# Fitting a minibinder to a DsrE/DsrF-like protein

A glutamate sat in the middle of the binding site, projecting from a helix of the target, a bacterial DsrE/DsrF-like domain containing protein. Toward one end of that helix lay a valine and a phenylalanine, and toward the other a histidine. A minibinder of 68 residues covered this partly charged, partly greasy surface with two helices.

Target sequence: MNKLFVLWKTDNLIDIEQMVIPYIHHSKKMGWWDEIEVMIWGASQKVVANNFSIKVDIEAMKHDGIKFNACKSCSDNLCVSNELSALGVDVVYTGEILTDRLQSDEYKVITF

Starting binder sequence: QSEIDRTLDRIRTALVEIAVATKDFGKRNRLSRAGKRLVETTMEISLDQRAIVRELRAINRKLVAANQ

This is the structural model for those sequences.
Amino acid sequence: MNKLFVLWKTDNLIDIEQMVIPYIHHSKKMGWWDEIEVMIWGASQKVVANNFSIKVDIEAMKHDGIKFNACKSCSDNLCVSNELSALGVDVVYTGEILTDRLQSDEYKVITF
Amino acid sequence: QSEIDRTLDRIRTALVEIAVATKDFGKRNRLSRAGKRLVETTMEISLDQRAIVRELRAINRKLVAANQ
């Protein structure tokens, strides 16, 4: 079983629209990964909260079976927890999750 | 899967298809300022309706569980 874990921190709209979202979504649709889990942590949370086009992309990726969570401490500090929850993103404390995925042999981990 | 749950799944699918098509239309066309506002509003409505459908699914699943 091929599992990808993505730590998505970048707020660079060009990189998000040209690489981050296209790779995650396309690689799932092509079946290159059986599971993809995306953790939204950092400046990326502000971009997601404020951009309808990116929100549509996230809903489309969720519809195709990609899982999303977000750092609650980060989202509370940035005041975007409600916006992320409205997208159905799991807003949780993420430190132990990230550590588990980094230490696990089951996941390949990449940071964007 | 209950009849209500199947209907909500169909609505979820339709709403995401509308949102994606609306976004793609806005990217592929040069639109007036009014046309750009329409594209953005349509995406926002689709997103809001998916959030509502998610709540309705949660309620329906709680009601089904309570009646078992």

All structures and binding outcomes described here were computed, and none was measured.

The glutamate was the target's E59. From the binder's second helix, R50 and R54 formed salt bridges with it, while L47 nestled among target residues F52, K55, V56 and E59. On the binder's first helix, T13 and V16 met the target's H63, and K23 paired with the target's D57. Each trial applied script-chosen replacements to the running best, initially this starting design.

## The margins and the contact with target A86

Trial 1 combined S2D/R28Q, and predicted affinity was essentially unchanged. Binder position 2, in a loop, and position 28, in the first helix, made no lasting contact with the target before or after. The hydrogen bond from binder K23 to target S53 disappeared, suggesting that it was dispensable. The replacements were not kept.

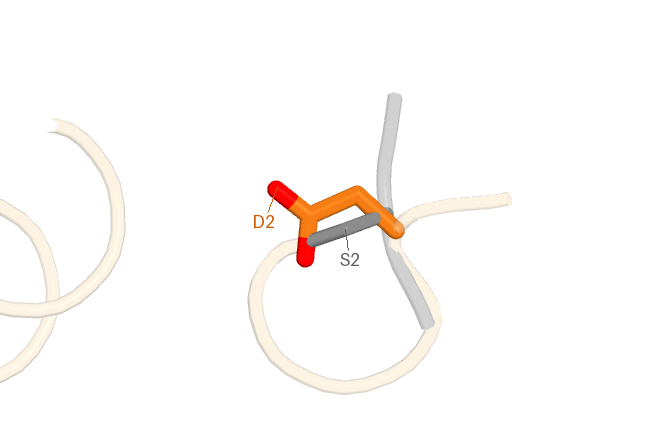
The S2D site, with no target residue near enough to draw; close-ups show old side chains in gray, new ones in orange and target residues in blue. The close-ups each come from a single predicted structure, whose polar contacts are dashed; the text goes by what most predictions agree on, which may be fewer bonds.

In trial 2, A51E/V64L brought a large predicted loss. A51, on the binder's second helix, had only grazed the target's A86, whereas the longer glutamate rested against it. Position 64 stayed clear of the target. Suspicion therefore fell on the glutamate, although the added contact did not itself explain the loss.

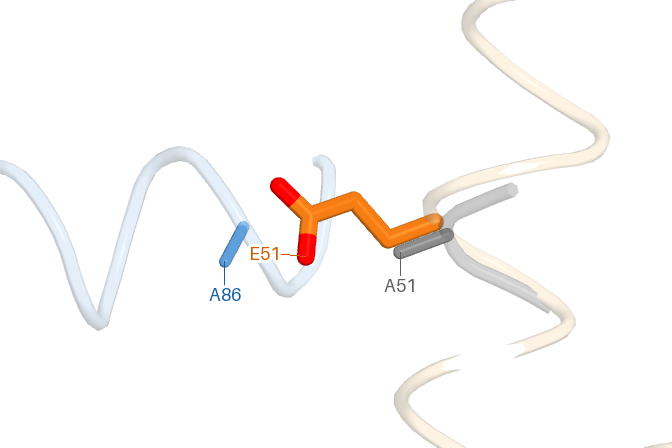
The binder's A51E replacement beside target A86.

Predicted affinity was also far lower with E40Q/A51E in trial 3. Binder E40 had leaned on the target's F52, and glutamine preserved its size while removing its charge. The variant could not be placed reliably on the target, so its contacts were unknown, but A51E had now appeared in two losses.

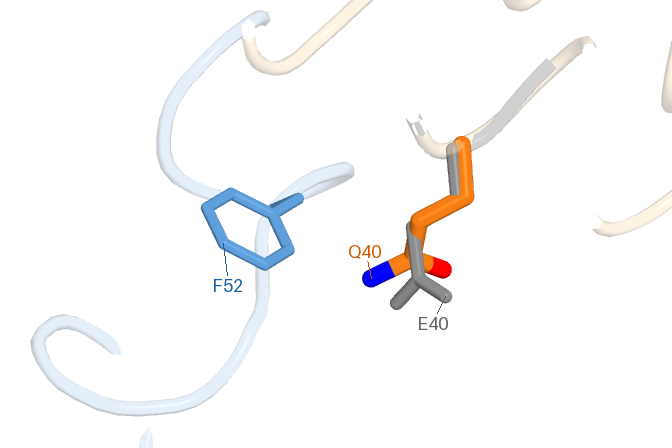
The binder's E40Q replacement beside target F52.

## The central patch and the neighboring loop

Trial 4 introduced T13I/V20F/K23H/L47F, with a large predicted loss. Aromatic rings replaced the binder's central L47 and its V20, which had skimmed the target's V56 and A60. Histidine at 23 lacked the reach and dependable charge that lysine had offered target D57. Crowding and a missing salt bridge were both plausible causes, though no trustworthy complex emerged to distinguish them.

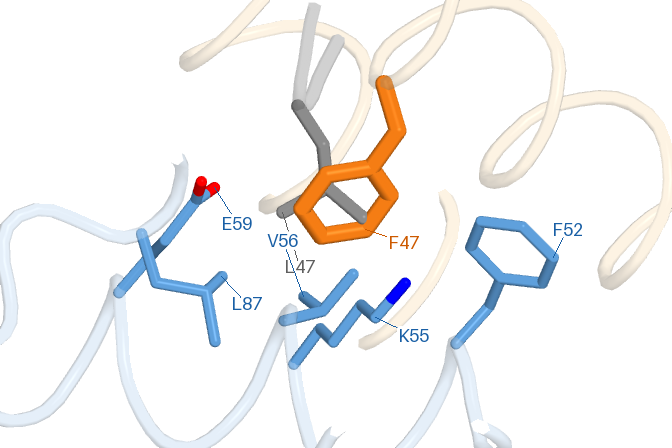
L47F among target residues F52, K55, V56, E59 and L87.

T13S/K23Y/E44W/R54H, in trial 5, sharply lowered predicted affinity. Besides pairing with target E59, binder R54 had donated a hydrogen bond to the backbone of target A86 and lain along L87 and the loop residue G88. Histidine was probably too short to do the same. However, the binder also lost its charge at 23 and gained a bulky tryptophan opposite target F52, and its placement was uncertain.

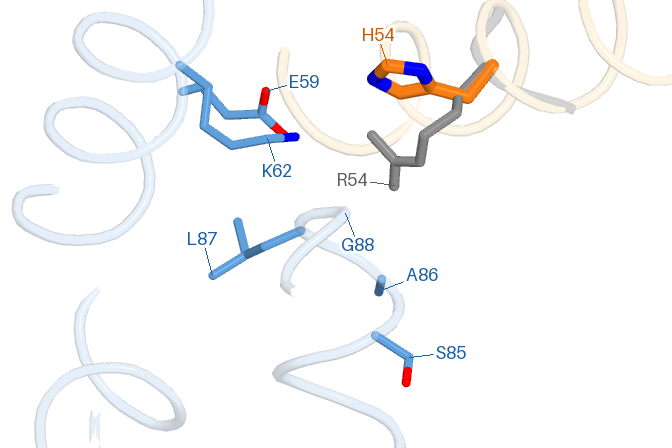
R54H, overlaid on the earlier design's pose, with target E59, K62 and S85 through G88.

Trial 6 tested T13Q/E40I/L47E/R54N, and predicted affinity fell steeply. Glutamate at binder position 47 put a negative charge where leucine had covered the target's hydrophobic F52 and V56, close to the acidic E59. Asparagine at 54 also removed a positive partner for that acid. Either could have been costly, but the model offered no dependable arrangement to inspect.

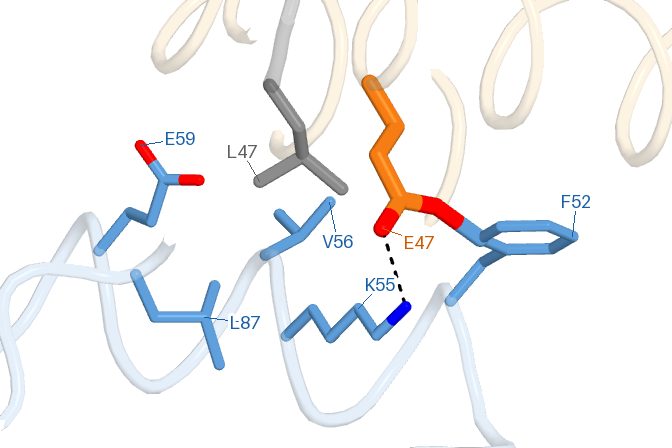
L47E with target residues F52, K55, V56, E59 and L87.

A large predicted loss followed V16S/R54Y in trial 7. Binder V16 had supplied a nonpolar surface against the target's E59, A60 and H63, which a small, polar serine would cover poorly. Tyrosine at 54 retained bulk but could not form arginine's salt bridge. With the binding geometry unresolved, neither replacement could be blamed alone.

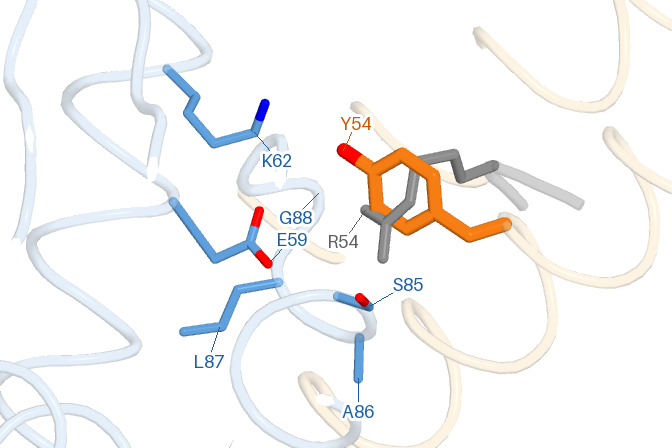
R54Y near target E59, K62 and S85 through G88.

## The edges at target H63 and A86

Trial 8, R10E/R12N, left predicted affinity about where it was. Neither arginine on the binder's first helix had consistently touched the target. Afterward, E10 remained out of contact, N12 brushed the target's H63, and binder T13 gained a hydrogen bond to that histidine. The extra bond brought no evident net benefit, and the starting design remained the running best.

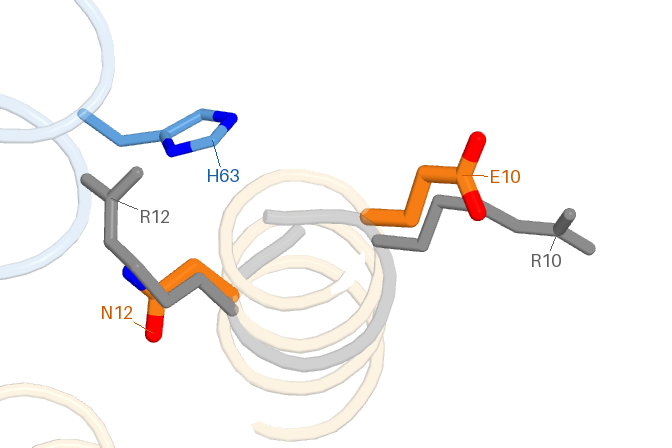
R12N and R10E on the binder, with target H63.

Trial 9 paired S2D/A51E and gave much lower predicted affinity. Binder position 2 again stayed away from the target, while E51 again settled against target A86. Since S2D had been tolerated in trial 1, A51E was the likely cause, at least among the neighbors it had in the starting design. The contacts did not reveal why.

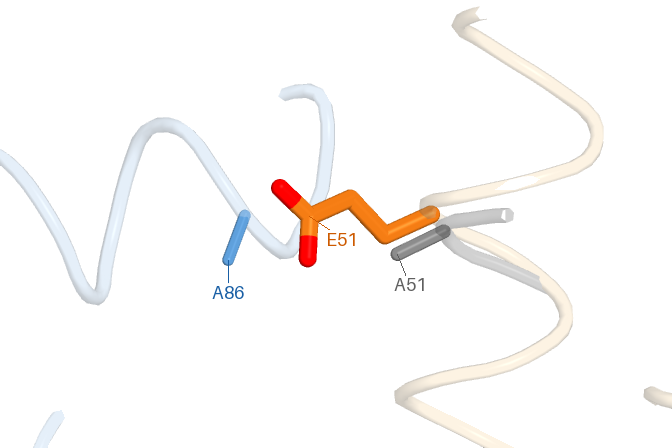
Alanine and glutamate at binder position 51, next to target A86.

## Around target V56 and E59

With A19R/E40F/L47V/R50M, trial 10 produced a large predicted loss. The binder's small A19 had fitted against target V56, where a long, charged arginine would probably be awkward. Valine shortened the central side chain at 47, methionine at 50 gave up a salt bridge to target E59, and phenylalanine at 40 added bulk near target F52. No reliable complex was available to separate these effects.

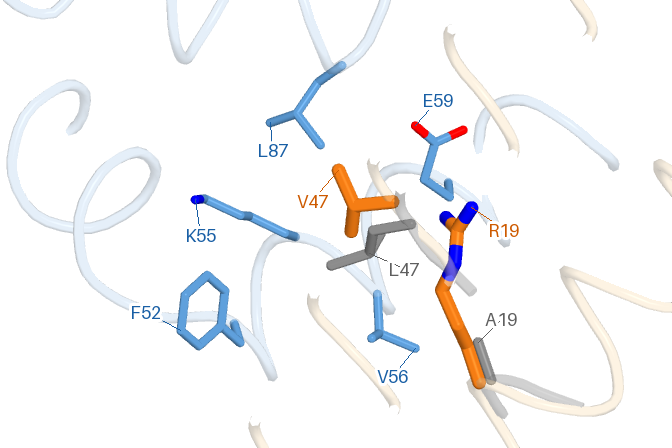
L47V and A19R with target F52, K55, V56, E59 and L87.

Trial 11 made R12Q/E40K/R50P/R54K, and predicted affinity dropped far below that of the running best. Proline removed the salt bridge from binder position 50 to target E59 and, lacking a backbone amide hydrogen, may have distorted the second helix. Lysine kept the charge at 54 and reversed it at 40. Where this variant would sit was unclear.

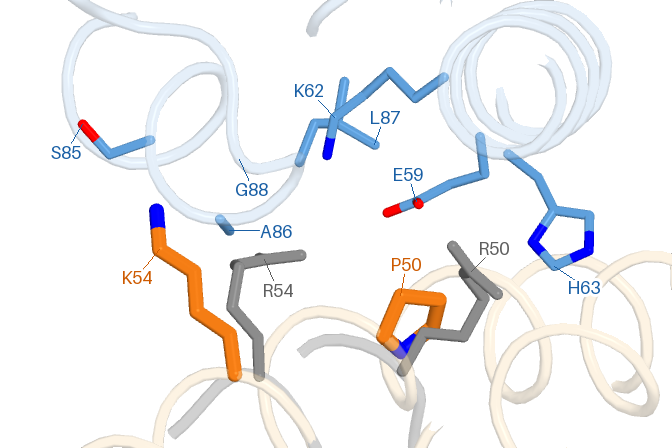
R54K and R50P, superimposed on the earlier design's pose, with target E59, K62, H63 and S85 through G88.

R12Q/T13V/A19L/L47R gave a heavy predicted loss in trial 12. Binder A19 and L47 had both contacted target V56, and both became larger. Arginine at 47 might in principle have paired with target E59, but it also brought charge to a hydrophobic patch beside target K55. The variant found no convincing placement, consistent with a preference for leucine there without proving it.

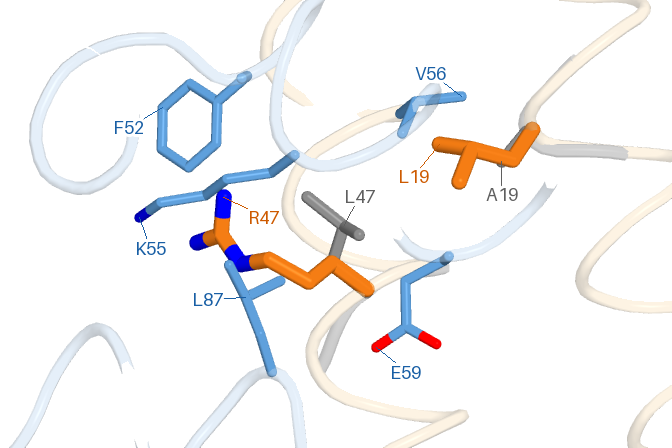
L47R and A19L, laid over the earlier design's pose, with target F52, K55, V56, E59 and L87.

In trial 13, A51M/R54K made predicted affinity much lower. Binder M51 only grazed target A86, as alanine had, but K54 held none of arginine's contacts with target E59, A86, L87 or G88. Binder R50 also stopped packing against E59, and binder K23 lost its hydrogen bond to target S53. Positive charge alone appeared insufficient at 54, perhaps because arginine's broad guanidinium group can serve several partners at once. A contribution from methionine could not be excluded.

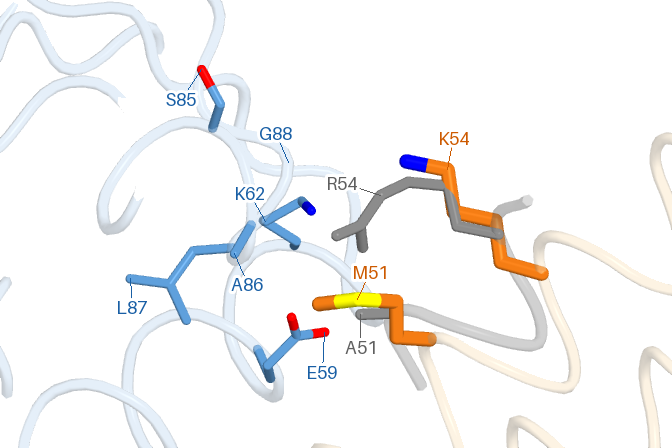
R54K and A51M with target E59, K62 and S85 through G88.

Trial 14 combined R50L/A51E and produced a large predicted gain. Binder L50 still lay against target E59, though without a salt bridge, and E51 rested on target A86. On the first helix, R12 gained a hydrogen bond to target H63, V16 lost contact with E59, and K23 lost its hydrogen bond to target S53. This variant became the running best.

A51E had accompanied large predicted losses whenever position 50 was arginine, so its effect may have depended on its neighbor. Perhaps E51 had diverted R50, or perhaps leucine suited the nonpolar stem of target E59 well enough to outweigh a penalty. R50L was never tried alone, so the credit belonged to the pair, and both replacements were carried forward.

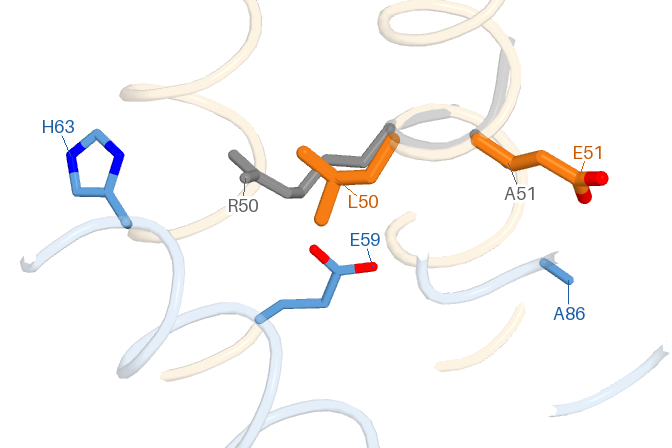
R50L and A51E with target E59, H63 and A86.

## From target D57 to H63

Trial 15 added K23L/L50Y to the new running best, with a large predicted loss. Binder K23 had lain across the target's S53 and V56 and paired with D57, and leucine could offer only the nonpolar part of that interaction. Tyrosine at 50 put a larger, stiffer side chain opposite target E59. The resulting complex was too uncertain to show which mattered more.

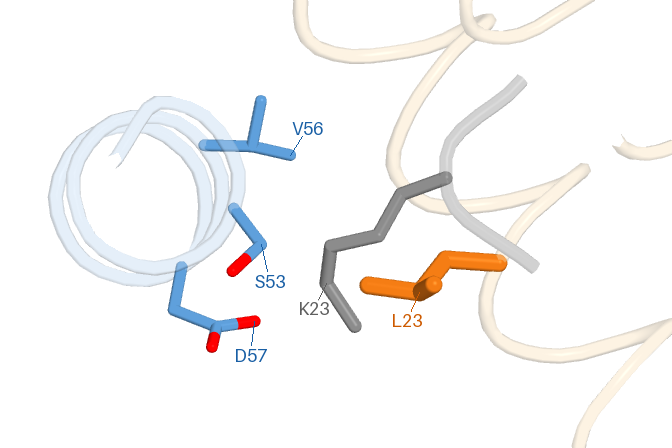
K23L with target S53, V56 and D57.

For R12E/L50Y in trial 16, predicted affinity was again far lower. Glutamate reversed the charge of binder R12, which had hydrogen-bonded to target H63, and the binder had no well-defined placement. Two losses sharing L50Y suggested that the ring fitted poorly beside target E59, although each variant had also altered a polar contact.

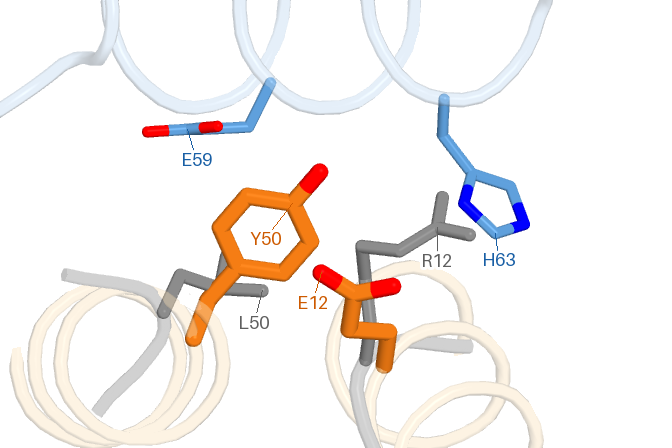
L50Y and R12E with target E59 and H63.

## The binder's framework and contact face

Trial 17 introduced I18A/R30P/S46L/N60H, and predicted affinity was higher. None of these binder positions made persistent contact with the target before or after, so the contacts did not explain the gain. Alanine at 18 and leucine at 46 both favor helices more than the residues they replaced, and proline at 30 might have stiffened its loop. Those remained possibilities only. All four replacements, including histidine at 60 in the second helix, entered the running best.

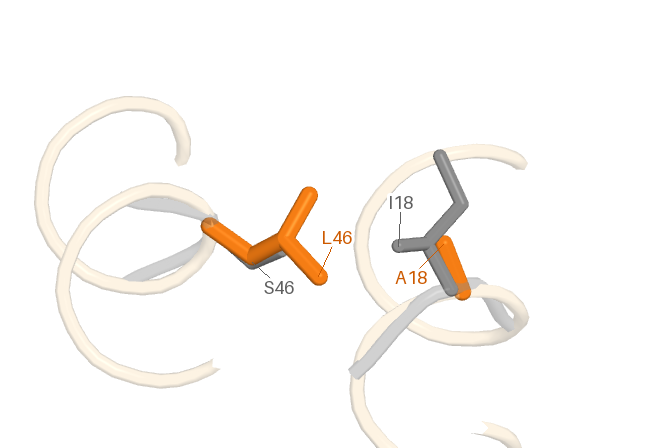
I18A and S46L on the binder, with no target residue close enough to draw.

Trial 18 brought V20K/K23M/M43Q/R54K, and predicted affinity was much lower. Lysine at binder position 20 placed a charge near the target's nonpolar V56 and A60, while glutamine replaced a methionine that had covered target F52 and V56. The binder also gave up its salt bridge partner for target D57 and its arginine at 54. Any of these could have contributed, and no credible binding arrangement emerged.

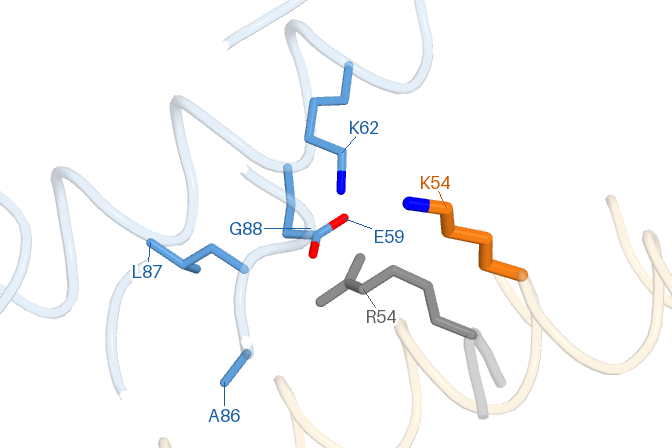
R54K with target E59, K62, A86, L87 and G88.

## The interface as a whole

The best design overall came from trial 17 and carried I18A/R30P/S46L/R50L/A51E/N60H. Its predicted affinity was far higher than the starting design's, and its interface was modelled with confidence.

Final binder sequence: QSEIDRTLDRIRTALVEAAVATKDFGKRNPLSRAGKRLVETTMEILLDQLEIVRELRAIHRKLVAANQ

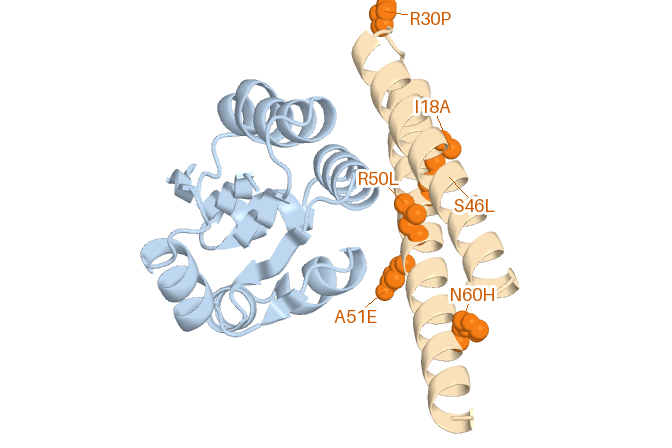
The final complex, with the target in pale blue, the binder in pale orange and side chains that differ from the start as orange spheres.

The predictions favored a nonpolar center. Binder L47 and M43 covered the target's F52 and V56, with E44 also against F52, a small A19 against V56, and V16 against target A60 and H63. Polar contacts surrounded it: binder K23 paired with target D57, binder K27 paired with target E17, and binder R12 and T13 met target H63. Around target E59, the favored combination was arginine at 54, which also reached the backbone of target A86, together with leucine at 50 and glutamate at 51.

The predictions disfavored glutamate at 51 while 50 remained arginine, tyrosine or proline at 50, and every variant that replaced K23, L47 or R54, even with lysine at 54. Those warnings all came from combined replacements, so none was an isolated effect. Taken together, they favored keeping the central side chains nonpolar and close to their existing size, preserving the basic residues that reached target D57 and E59, and judging neighboring positions together.